The starting design is a nanobody modelled against a response regulator from Micromonosporaceae, possibly a single domain of that protein. All structures and binding effects described here are computed predictions, not measurements.

Target sequence: MALIMVVDDDVDVRDLIELTLRTDGHDVLSANDAPEALTAMRENQPDLLVTDQMMPGMTGLELIRAMREDHTIAEIPVILLTGADKHRDLFSVDRWLEKPFSPARLRSHVQALLNRSASHRS

Starting nanobody: QVQLVESGGGLVQAGGSLRLSCAASGRTLSSNSVGWFRQAPGKERESVAAIRGSRGRTHYADSVKGRFTISRDNSKNTVYLQMNSLKPEDTAVYYCAAPRSPYLMGESDFAYWGQGTQVTVSS

Predicted structure:
């Protein structure tokens, strides 16, 4: 059980993600764009961000940068939904999910990030 | 003044292992990020692995995933890169680096760099 922030300007993709995650028992926050998402994340402190890369205004990577500059939300892990190739900023994103994707692939990435909280100790 | 010093490089045969260390002075690494990068002759420097922030989330390049493990020992203010199943393609100078801002992990965000340590993997 987690609170997951989902950001995509495509309502069909956003609805698919929401359905997939709610079926797995997660709570979901949704936003159409990055400024709305930042506001929601600051207010609600979600456990995970799933964001599209190609959005009007701010891209997914620009959203991630803005998130990382705010220490209250900087540690939230990120899944970036993108086209065929990974971006050169490998370390900026925790998981890359190529579109088109299946619900199973989305679940796998979400599970991996939610299960990693204590695996890398000093 | 933040300084990073790499150690642990050397010559190893294919299939072997090495552990690189990145010791920091002038700042505590426990709430910061460290990345490992490498550069082979005639090639661009590339990202290898990183550990981010106080929660220590890790990242790996696809070429090293499953073979390399990054870890952090906060009591020694040191980050390690355990490199297993080494291949000739892993031959490079390895650098550790830290960003100016602890959570910004883009290529241009890494401001503090070590001098590098040579890793040579013979076939």
């Amino acid at each position: 059980m987690a609170l997951i922030m989902v950001v995509d300007d495509d309502v069909d993709v956003r609805d698919l993600i929401e359905l997939t995650l709610r079926t797995d028992g997660h709570d979901v926050l949704s936003a159409n764009d990055a400024p709305e998402a930042l506001t929601a994340m600051r207010e609600n402190q979600p456990d995970l961000l799933v964001t599209d890369q190609m959005m009007p205004g701010m891209t997914g990577l620009e959203l991630i940068r803005a998130m990382r500059e705010d220490h209250t939300i900087a540690e939230i892990p990120v899944i970036l939904l993108t086209g065929a190739d990974k971006h050169r900023d490998l370390f900026s994103v925790d998981r890359w999910l190529e579109k088109p994707f299946s619900p199973a692939r989305l679940r796998s990435h979400v599970q991996a990030l939610l299960n990693r909280s204590a695996s890398h100790r000093s | 003044q933040v300084q990073l010093v790499e150690s642990g490089g050397g010559l190893v045969q294919a299939g072997g292992s090495l552990r690189l260390s990145c010791a920091a002075s002038g700042r505590t690494l426990s709430s910061n990020s460290v990345g490992w990068f490498r550069q082979a002759p005639g090639k661009e420097r590339e990202s290898v692995a990183a550990i981010r922030g106080s929660r220590g989330r890790t990242h790996y390049a696809d070429s090293v995933k499953g073979r390399f493990t990054i870890s952090r020992d906060n009591s020694k203010n040191t980050v390690y890169l355990q490199m297993n199943s080494l291949k000739p393609e892993d031959t490079a100078v390895y650098y550790c680096a830290a960003p100016r801002s602890p959570y910004l992990m883009g290529e241009s965000d890494f401001a503090y760099w070590g001098q590098g340590t040579q890793v040579t993997v013979s076939s």

Residues are numbered sequentially along each chain, not by an antibody scheme. The nanobody surrounds the target's Phe91 with framework residues Phe37 and Ser47, CDR2 residues Ala50 and His59, and CDR3 residues Met105 and Phe110. In CDR2, Arg52 forms a salt bridge with target Asp94, Ser54 and Arg55 hydrogen-bond to target Glu75, and Arg57 rests on target Pro77. In CDR3, Tyr103 and Leu104 lie along the target surface around Arg68, while Asp109 pairs with target Arg65.

Each candidate edits the nanobody and is compared with the template, the best design so far.

## Candidate 1: G35S/H59L

Here's my read on G35S/H59L: probably no real difference in affinity. In CDR1, Ser35 only grazes target Phe91, as glycine did. Leu59 keeps histidine's contacts with target Phe91 and Asp94 but cannot hydrogen-bond to the Val93 backbone. CDR3 gains polar contacts with target Ser92 and Arg88, while the binder's Phe37 and Phe110 come off Phe91. These changes may cancel out, and the template stays.

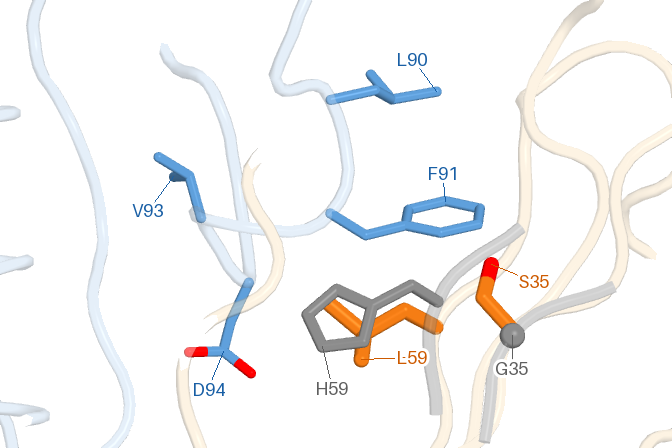
G35S/H59L near target Leu90, Phe91, Val93 and Asp94, with old side chains in gray, new ones in orange and target residues in blue. Only one of the repeated predictions is pictured each time, with dashes for its possible hydrogen bonds; only those that persist from model to model count as bonds in the text.

## Candidate 2: R57Y/S101N

For R57Y/S101N, predicted binding to the target is higher. Arg57 touched target Pro77 but put a positive charge beside Arg116. Tyrosine removes that repulsion and spreads its ring across target Pro77, Asp94, Leu113 and Arg116. In CDR3, Asn101 just reaches target Arg68, where serine had no lasting contact. Tyrosine looks the likelier contributor, though this pair alone cannot show it. Both edits enter the template.

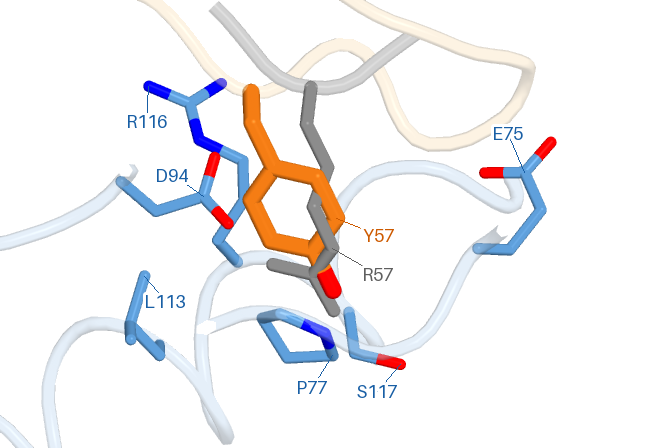
R57Y among target Glu75, Pro77, Asp94, Leu113, Arg116 and Ser117.

## Candidate 3: G56T/D109S

In the G56T/D109S variant, the modelled bond with the target is far weaker than in the template. The candidate cannot be placed reliably on the target, so its contacts are unknown. Serine cannot reproduce Asp109's salt bridge with target Arg65, and threonine may strain CDR2 where Gly56 skims target Arg116 and His120. Either edit could be responsible, and neither is kept.

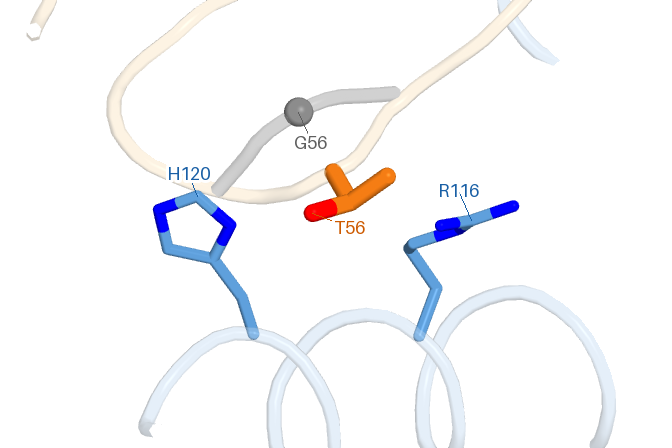
G56T laid onto the earlier design's pose, beside target Arg116 and His120.

## Candidate 4: R55G

My read on R55G is a probable loss in affinity. In the template, Arg55 lightly brushes target Glu75, Arg116, Ser117 and His120, while glycine keeps only a faint contact with His120. The binder's Tyr57 gains contact with target Ser117. Those light touches may add up, or glycine may loosen the loop. Arg55 stays.

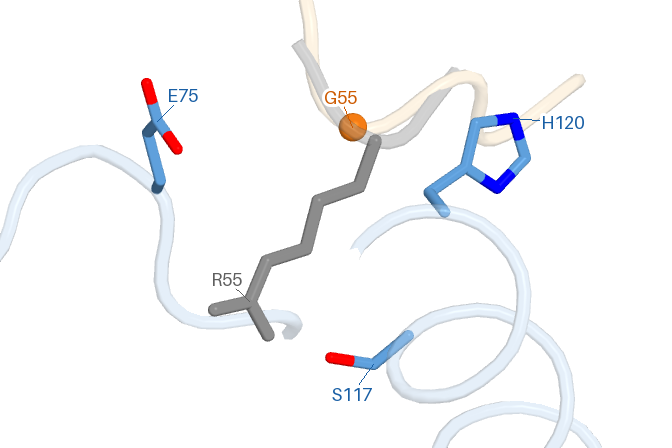
R55G near target Glu75, Ser117 and His120.

## Candidate 5: Y57D

With Y57D, binding is expected to be lower. Aspartate gives up the ring's contacts with target Pro77, Asp94, Leu113 and Arg116, and places its negative charge near Asp94. Although the binder's Arg55 now reaches Pro77, lost coverage and charge repulsion plausibly outweigh that. The template keeps Tyr57.

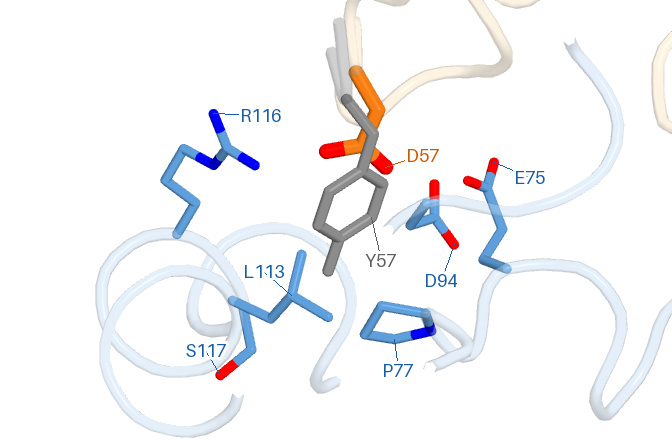
Y57D beside target Pro77, Asp94, Leu113 and Arg116.

## Candidate 6: T58E/L104Q

The T58E/L104Q variant is predicted to hold the target more strongly than the template does. In CDR2, Thr58 hardly reached target Arg116, whereas Glu58 forms a salt bridge with it. Leu104 lay against a charged stretch of target helix: Arg65, Arg68 and Glu69. Glutamine stays against Arg65 and hydrogen-bonds to its backbone and to Glu69. The binder's Arg52 also gains a bond to the target's Ile76 backbone. Both edits suit their polar surroundings and are carried forward, their separate shares unknown.

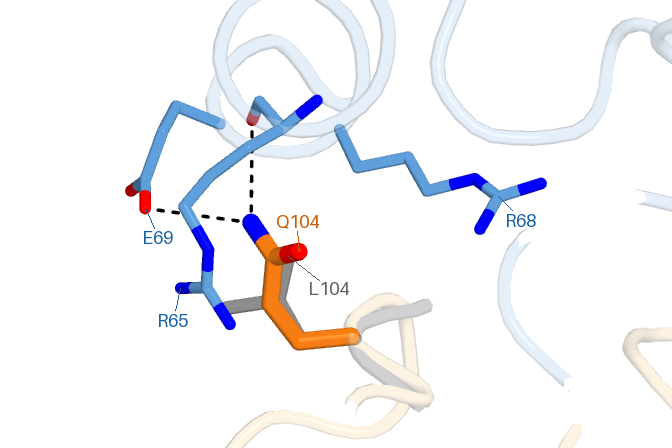
L104Q against target Arg65, Arg68 and Glu69.

## Candidate 7: S54L/R55K

S54L/R55K probably makes no real difference to predicted affinity. Leu54 keeps its backbone hydrogen bond to target Glu75 but lacks serine's side-chain bond. Arg55 by now lies against target Ser117 and His120 and hydrogen-bonds to Ser117. Lysine does the same without the close approach to target Arg121. That relief may offset the lost bonds, which include two from the binder's Arg52 and His59 to the target backbone. The template is unchanged.

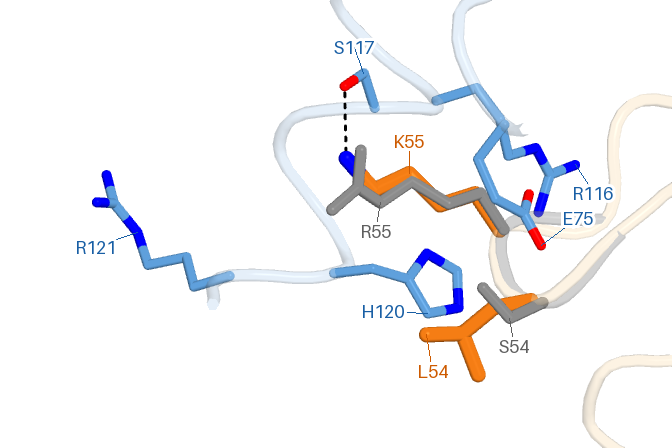
S54L/R55K near target Glu75, Ser117, His120 and Arg121.

## Candidate 8: Y57R

For Y57R, computed binding is lower. Restoring the original arginine keeps only the contact with target Pro77 and again crowds Arg116 with positive charge. The binder's Glu58 loses its salt bridge to Arg116, and Arg52 loses bonds to the backbone of target Ala74 and Ile76. This lone reversal supports the inference that tyrosine contributed to the gain in candidate 2. Tyr57 remains.

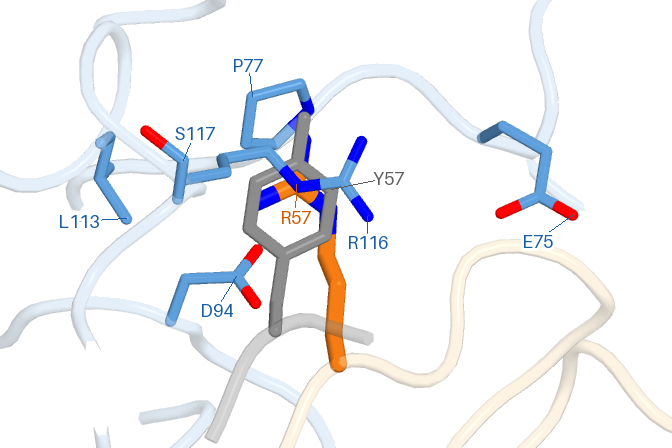
Y57R beside target Pro77, Asp94, Leu113 and Arg116.

## Candidate 9: N101Q/D109N

In the N101Q/D109N variant, the predicted bond is much weaker than in the template. Gln101 loses asparagine's slight contacts with target Arg68 and Glu69. Asn109 has aspartate's shape without its charge, and the salt bridge to target Arg65 dwindles to a glancing touch. The binder's Asp62 also loses a salt bridge with target Lys86. Both candidates that remove Asp109 fare badly, suggesting its charge matters, although each carries a second edit. The pair is dropped.

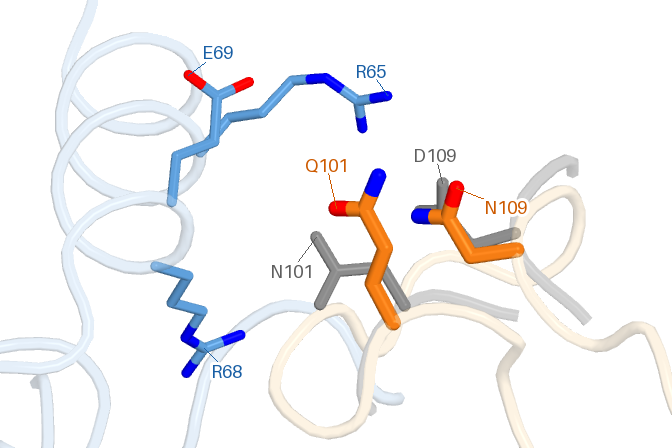
N101Q/D109N near target Arg65, Arg68 and Glu69.

## Candidate 10: A50Y

Here's my read on A50Y: probably a large loss in affinity. Ala50 simply sits against target Phe91. Tyrosine also reaches target Ser92 and hydrogen-bonds to the backbone of Ser92, Val93 and Asp94, and CDR3 gains contacts too. However, the binder's Phe37 leaves Phe91, and Tyr57 and His59 lose contacts with Asp94. The bulky ring may disturb a snug fit, so that extra contacts do not mean a better interface. Ala50 stays.

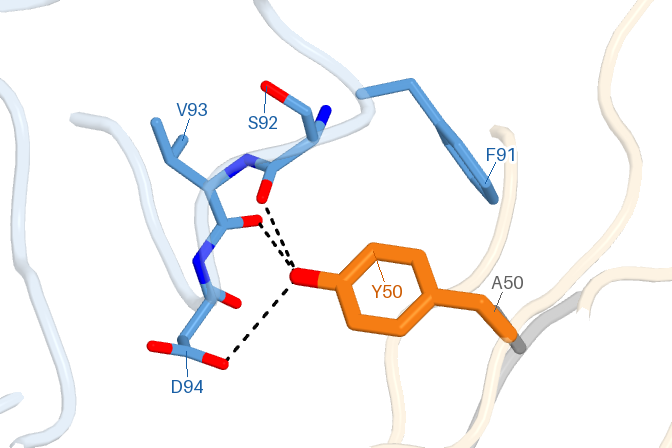
A50Y against target Phe91, Ser92, Val93 and Asp94.

## Candidate 11: H59I

With H59I, modelled binding is higher. Isoleucine keeps histidine's contacts with target Phe91 and Asp94 while giving up hydrogen bonds to Asp94 and to the backbone of Phe91 and Val93. Nearby, the binder's Arg52 gains a bond to the target's Glu75 backbone, and Glu58's backbone bonds to target Arg95. A branched hydrophobic side chain may suit the Phe91 ring and settle the neighbouring residues. Leucine brought no gain in candidate 1, but it differs in shape and came with G35S on an earlier template. H59I joins the template.

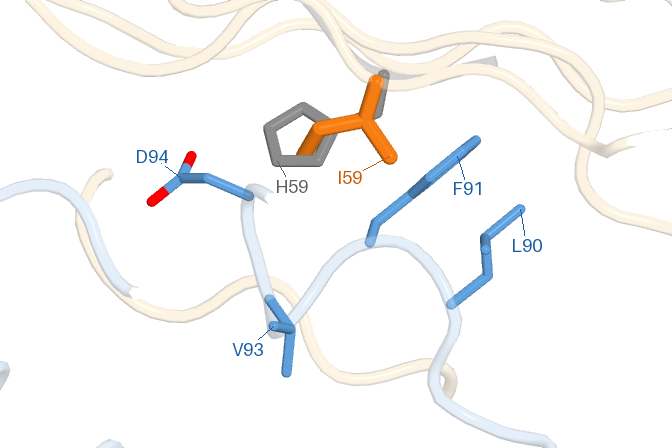
H59I beside target Leu90, Phe91, Val93 and Asp94.

## Candidate 12: R55N/I59F

The R55N/I59F variant is expected to bind far more weakly than the template. Position 55 leaves target Ser117 and His120, with asparagine bonding to Glu75 instead. Phe59 touches target Phe91 and Asp94, as isoleucine did. The binder's Arg52 loses its bonds to the backbone of target Ala74, Glu75 and Ile76, hinting that CDR2 has shifted. The blame cannot be divided, and both edits are dropped.

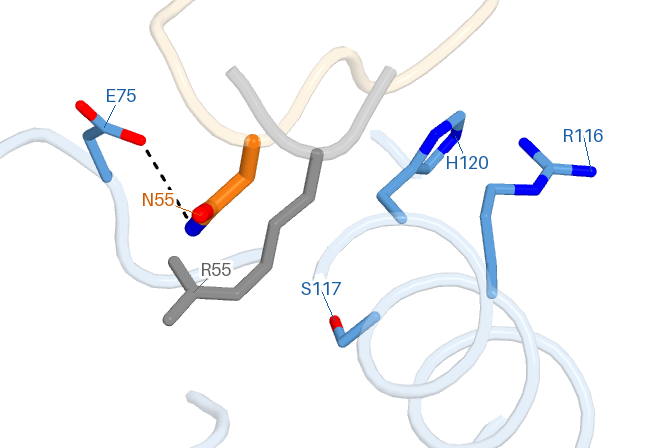
R55N near target Glu75, Arg116, Ser117 and His120.

## Candidate 13: Y103R

My read on Y103R is that affinity probably stays about the same. Tyr103 lies across target Arg68, His71, Ala74 and Glu75. Arginine covers all but Glu75 and adds a hydrogen bond to the Arg68 backbone. Its long side chain seems able to stand in for the ring, but the template keeps tyrosine.

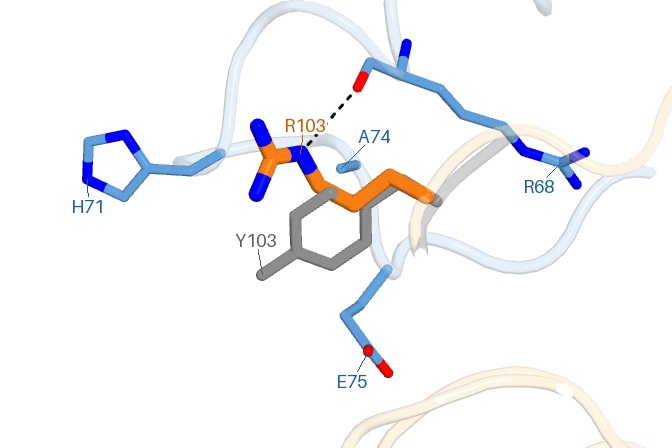
Y103R against target Arg68, His71, Ala74 and Glu75.

## Candidate 14: Y57M/M105W

For Y57M/M105W, predicted binding is much lower. Tyr57 now covers target Pro77, Leu113, Arg116 and Ser117, of which methionine retains only Arg116. Trp105 keeps Met105's contact with target Phe91, reaches Arg68 and forms a backbone bond to Ser92. Meanwhile the binder's Arg52 loses its hold on target Arg68, Ala74 and Glu75. Lost coverage at 57, crowding at 105, or both could explain the drop. Neither edit is kept.

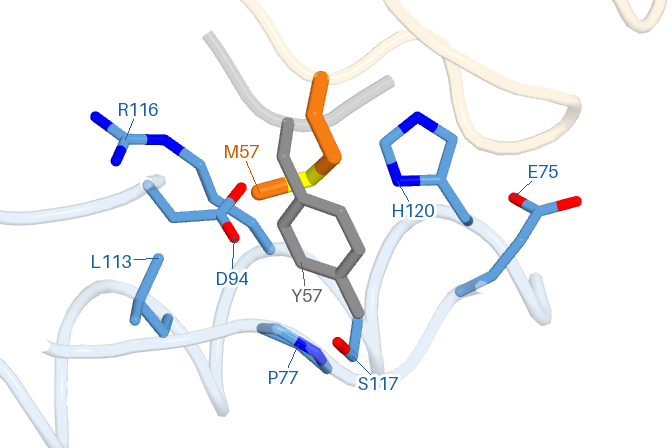
Y57M near target Pro77, Leu113, Arg116 and Ser117.

## Candidate 15: G56V/Y57S

In the G56V/Y57S variant, the computed bond is weaker than in the template. Val56 only skims target Arg116, as glycine did. Ser57 touches and hydrogen-bonds to target Asp94 but leaves the patch from Pro77 to Ser117 that tyrosine covered. This fits the other replacements at 57, though valine may contribute as well. The template stands.

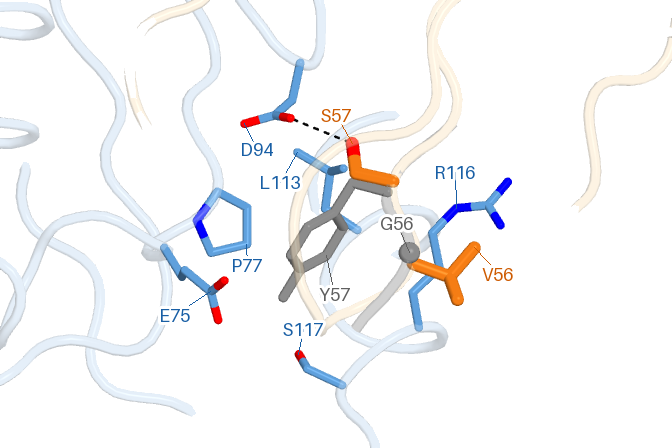
G56V/Y57S near target Pro77, Asp94, Leu113 and Arg116.

## Candidate 16: R52H

R52H probably leaves predicted affinity much as it was. Arg52 pairs with target Asp94, bonds to the backbone of Ala74, Glu75 and Ile76, and presses against the like-charged Arg68. Histidine makes only a hydrogen bond to Asp94, while the binder's Gly56 gains a backbone bond to target Arg116. Relief from repulsion may compensate, but the contacts do not fully explain this tolerance. It cautions against blaming earlier losses on Arg52's bonds alone. Arg52 stays.

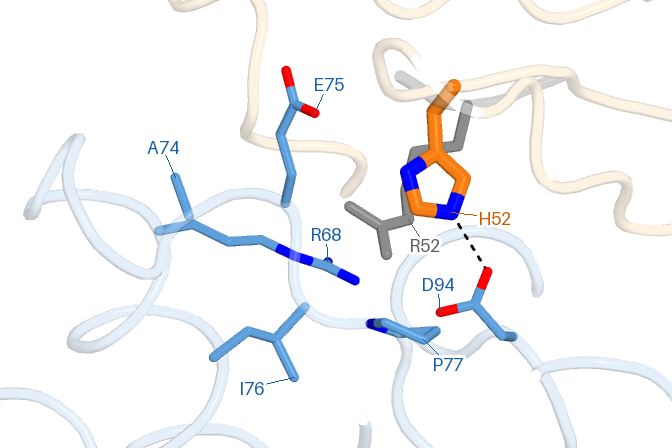
R52H among target Arg68, Ala74, Glu75, Ile76 and Asp94.

## Candidate 17: Y103H

For Y103H, expected binding is steady. The smaller ring loses target His71 but still meets Arg68, Ala74 and Glu75, and the residue's backbone now hydrogen-bonds to Arg68. The binder's Gly56 again bonds to target Arg116. Position 103 appears undemanding, and the template does not change.

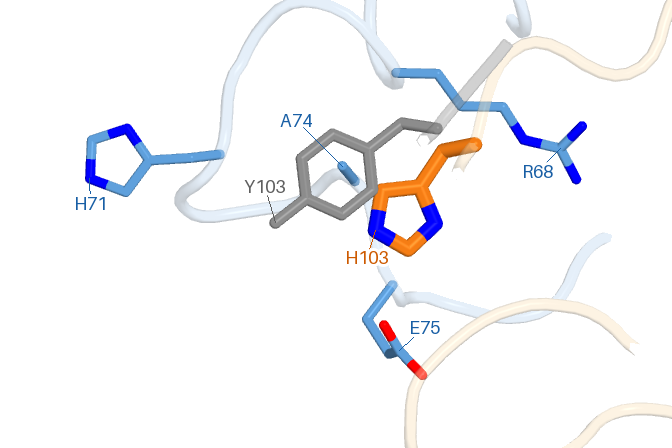
Y103H beside target Arg68, His71, Ala74 and Glu75.

## Candidate 18: Y103L/G106D

In the Y103L/G106D variant, the predicted bond is about as strong as in the template. Leu103 keeps target Ala74 and Glu75 but loses Arg68 and His71. In CDR3, Gly106 made a backbone bond to target Ser92. Aspartate also bonds to Ser92 and adds a salt bridge with target Arg65, but sits near the negatively charged Asp89. Gains and costs may balance, and the edits are not adopted.

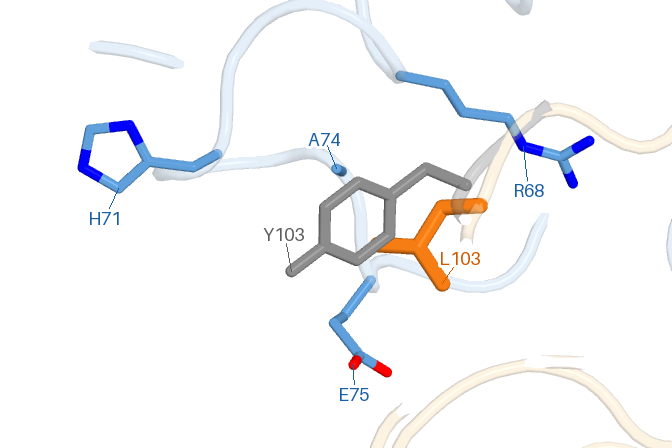
Y103L near target Arg68, His71, Ala74 and Glu75.

## What the predictions favor

The best design is candidate 11, which carries R57Y, T58E, H59I, S101N and L104Q. It is predicted to bind far better than the starting design, and its interface is modelled with confidence.

Final nanobody: QVQLVESGGGLVQAGGSLRLSCAASGRTLSSNSVGWFRQAPGKERESVAAIRGSRGYEIYADSVKGRFTISRDNSKNTVYLQMNSLKPEDTAVYYCAAPRNPYQMGESDFAYWGQGTQVTVSS

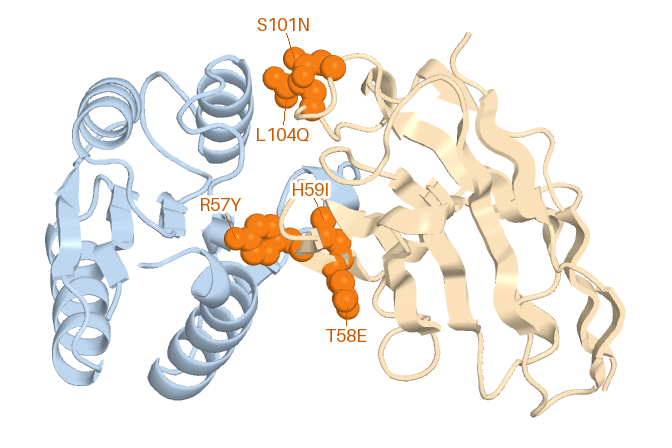
The final complex, with the target in pale blue, the binder in pale orange and side chains that differ from the start as orange spheres.

The predictions favor a close, largely hydrophobic enclosure for target Phe91, formed by the binder's Phe37, Ser47, Ala50, Ile59, Met105 and Phe110. Position 50 does better with small alanine than with tyrosine, and 59 does better with isoleucine than with histidine. The target patch of Pro77, Leu113, Arg116 and Ser117 favors a broad, uncharged ring at 57.

Around these sites, the favored design matches target Arg65 and Arg116 with acidic side chains at 109 and 58, and offers Arg65 and Glu69 a polar amide at 104, though these positions were only changed in paired edits. A long arginine or lysine at 55 reaches target Ser117 and His120. There is more freedom at 103, where arginine and histidine both serve, and at 52, which tolerates histidine.

The predictions argue against a charge of either sign at 57, glycine at 55 and extra bulk at 50. With less certainty, they also discourage larger rings at 59 or 105, branched side chains at 56 and removing the negative charge at 109.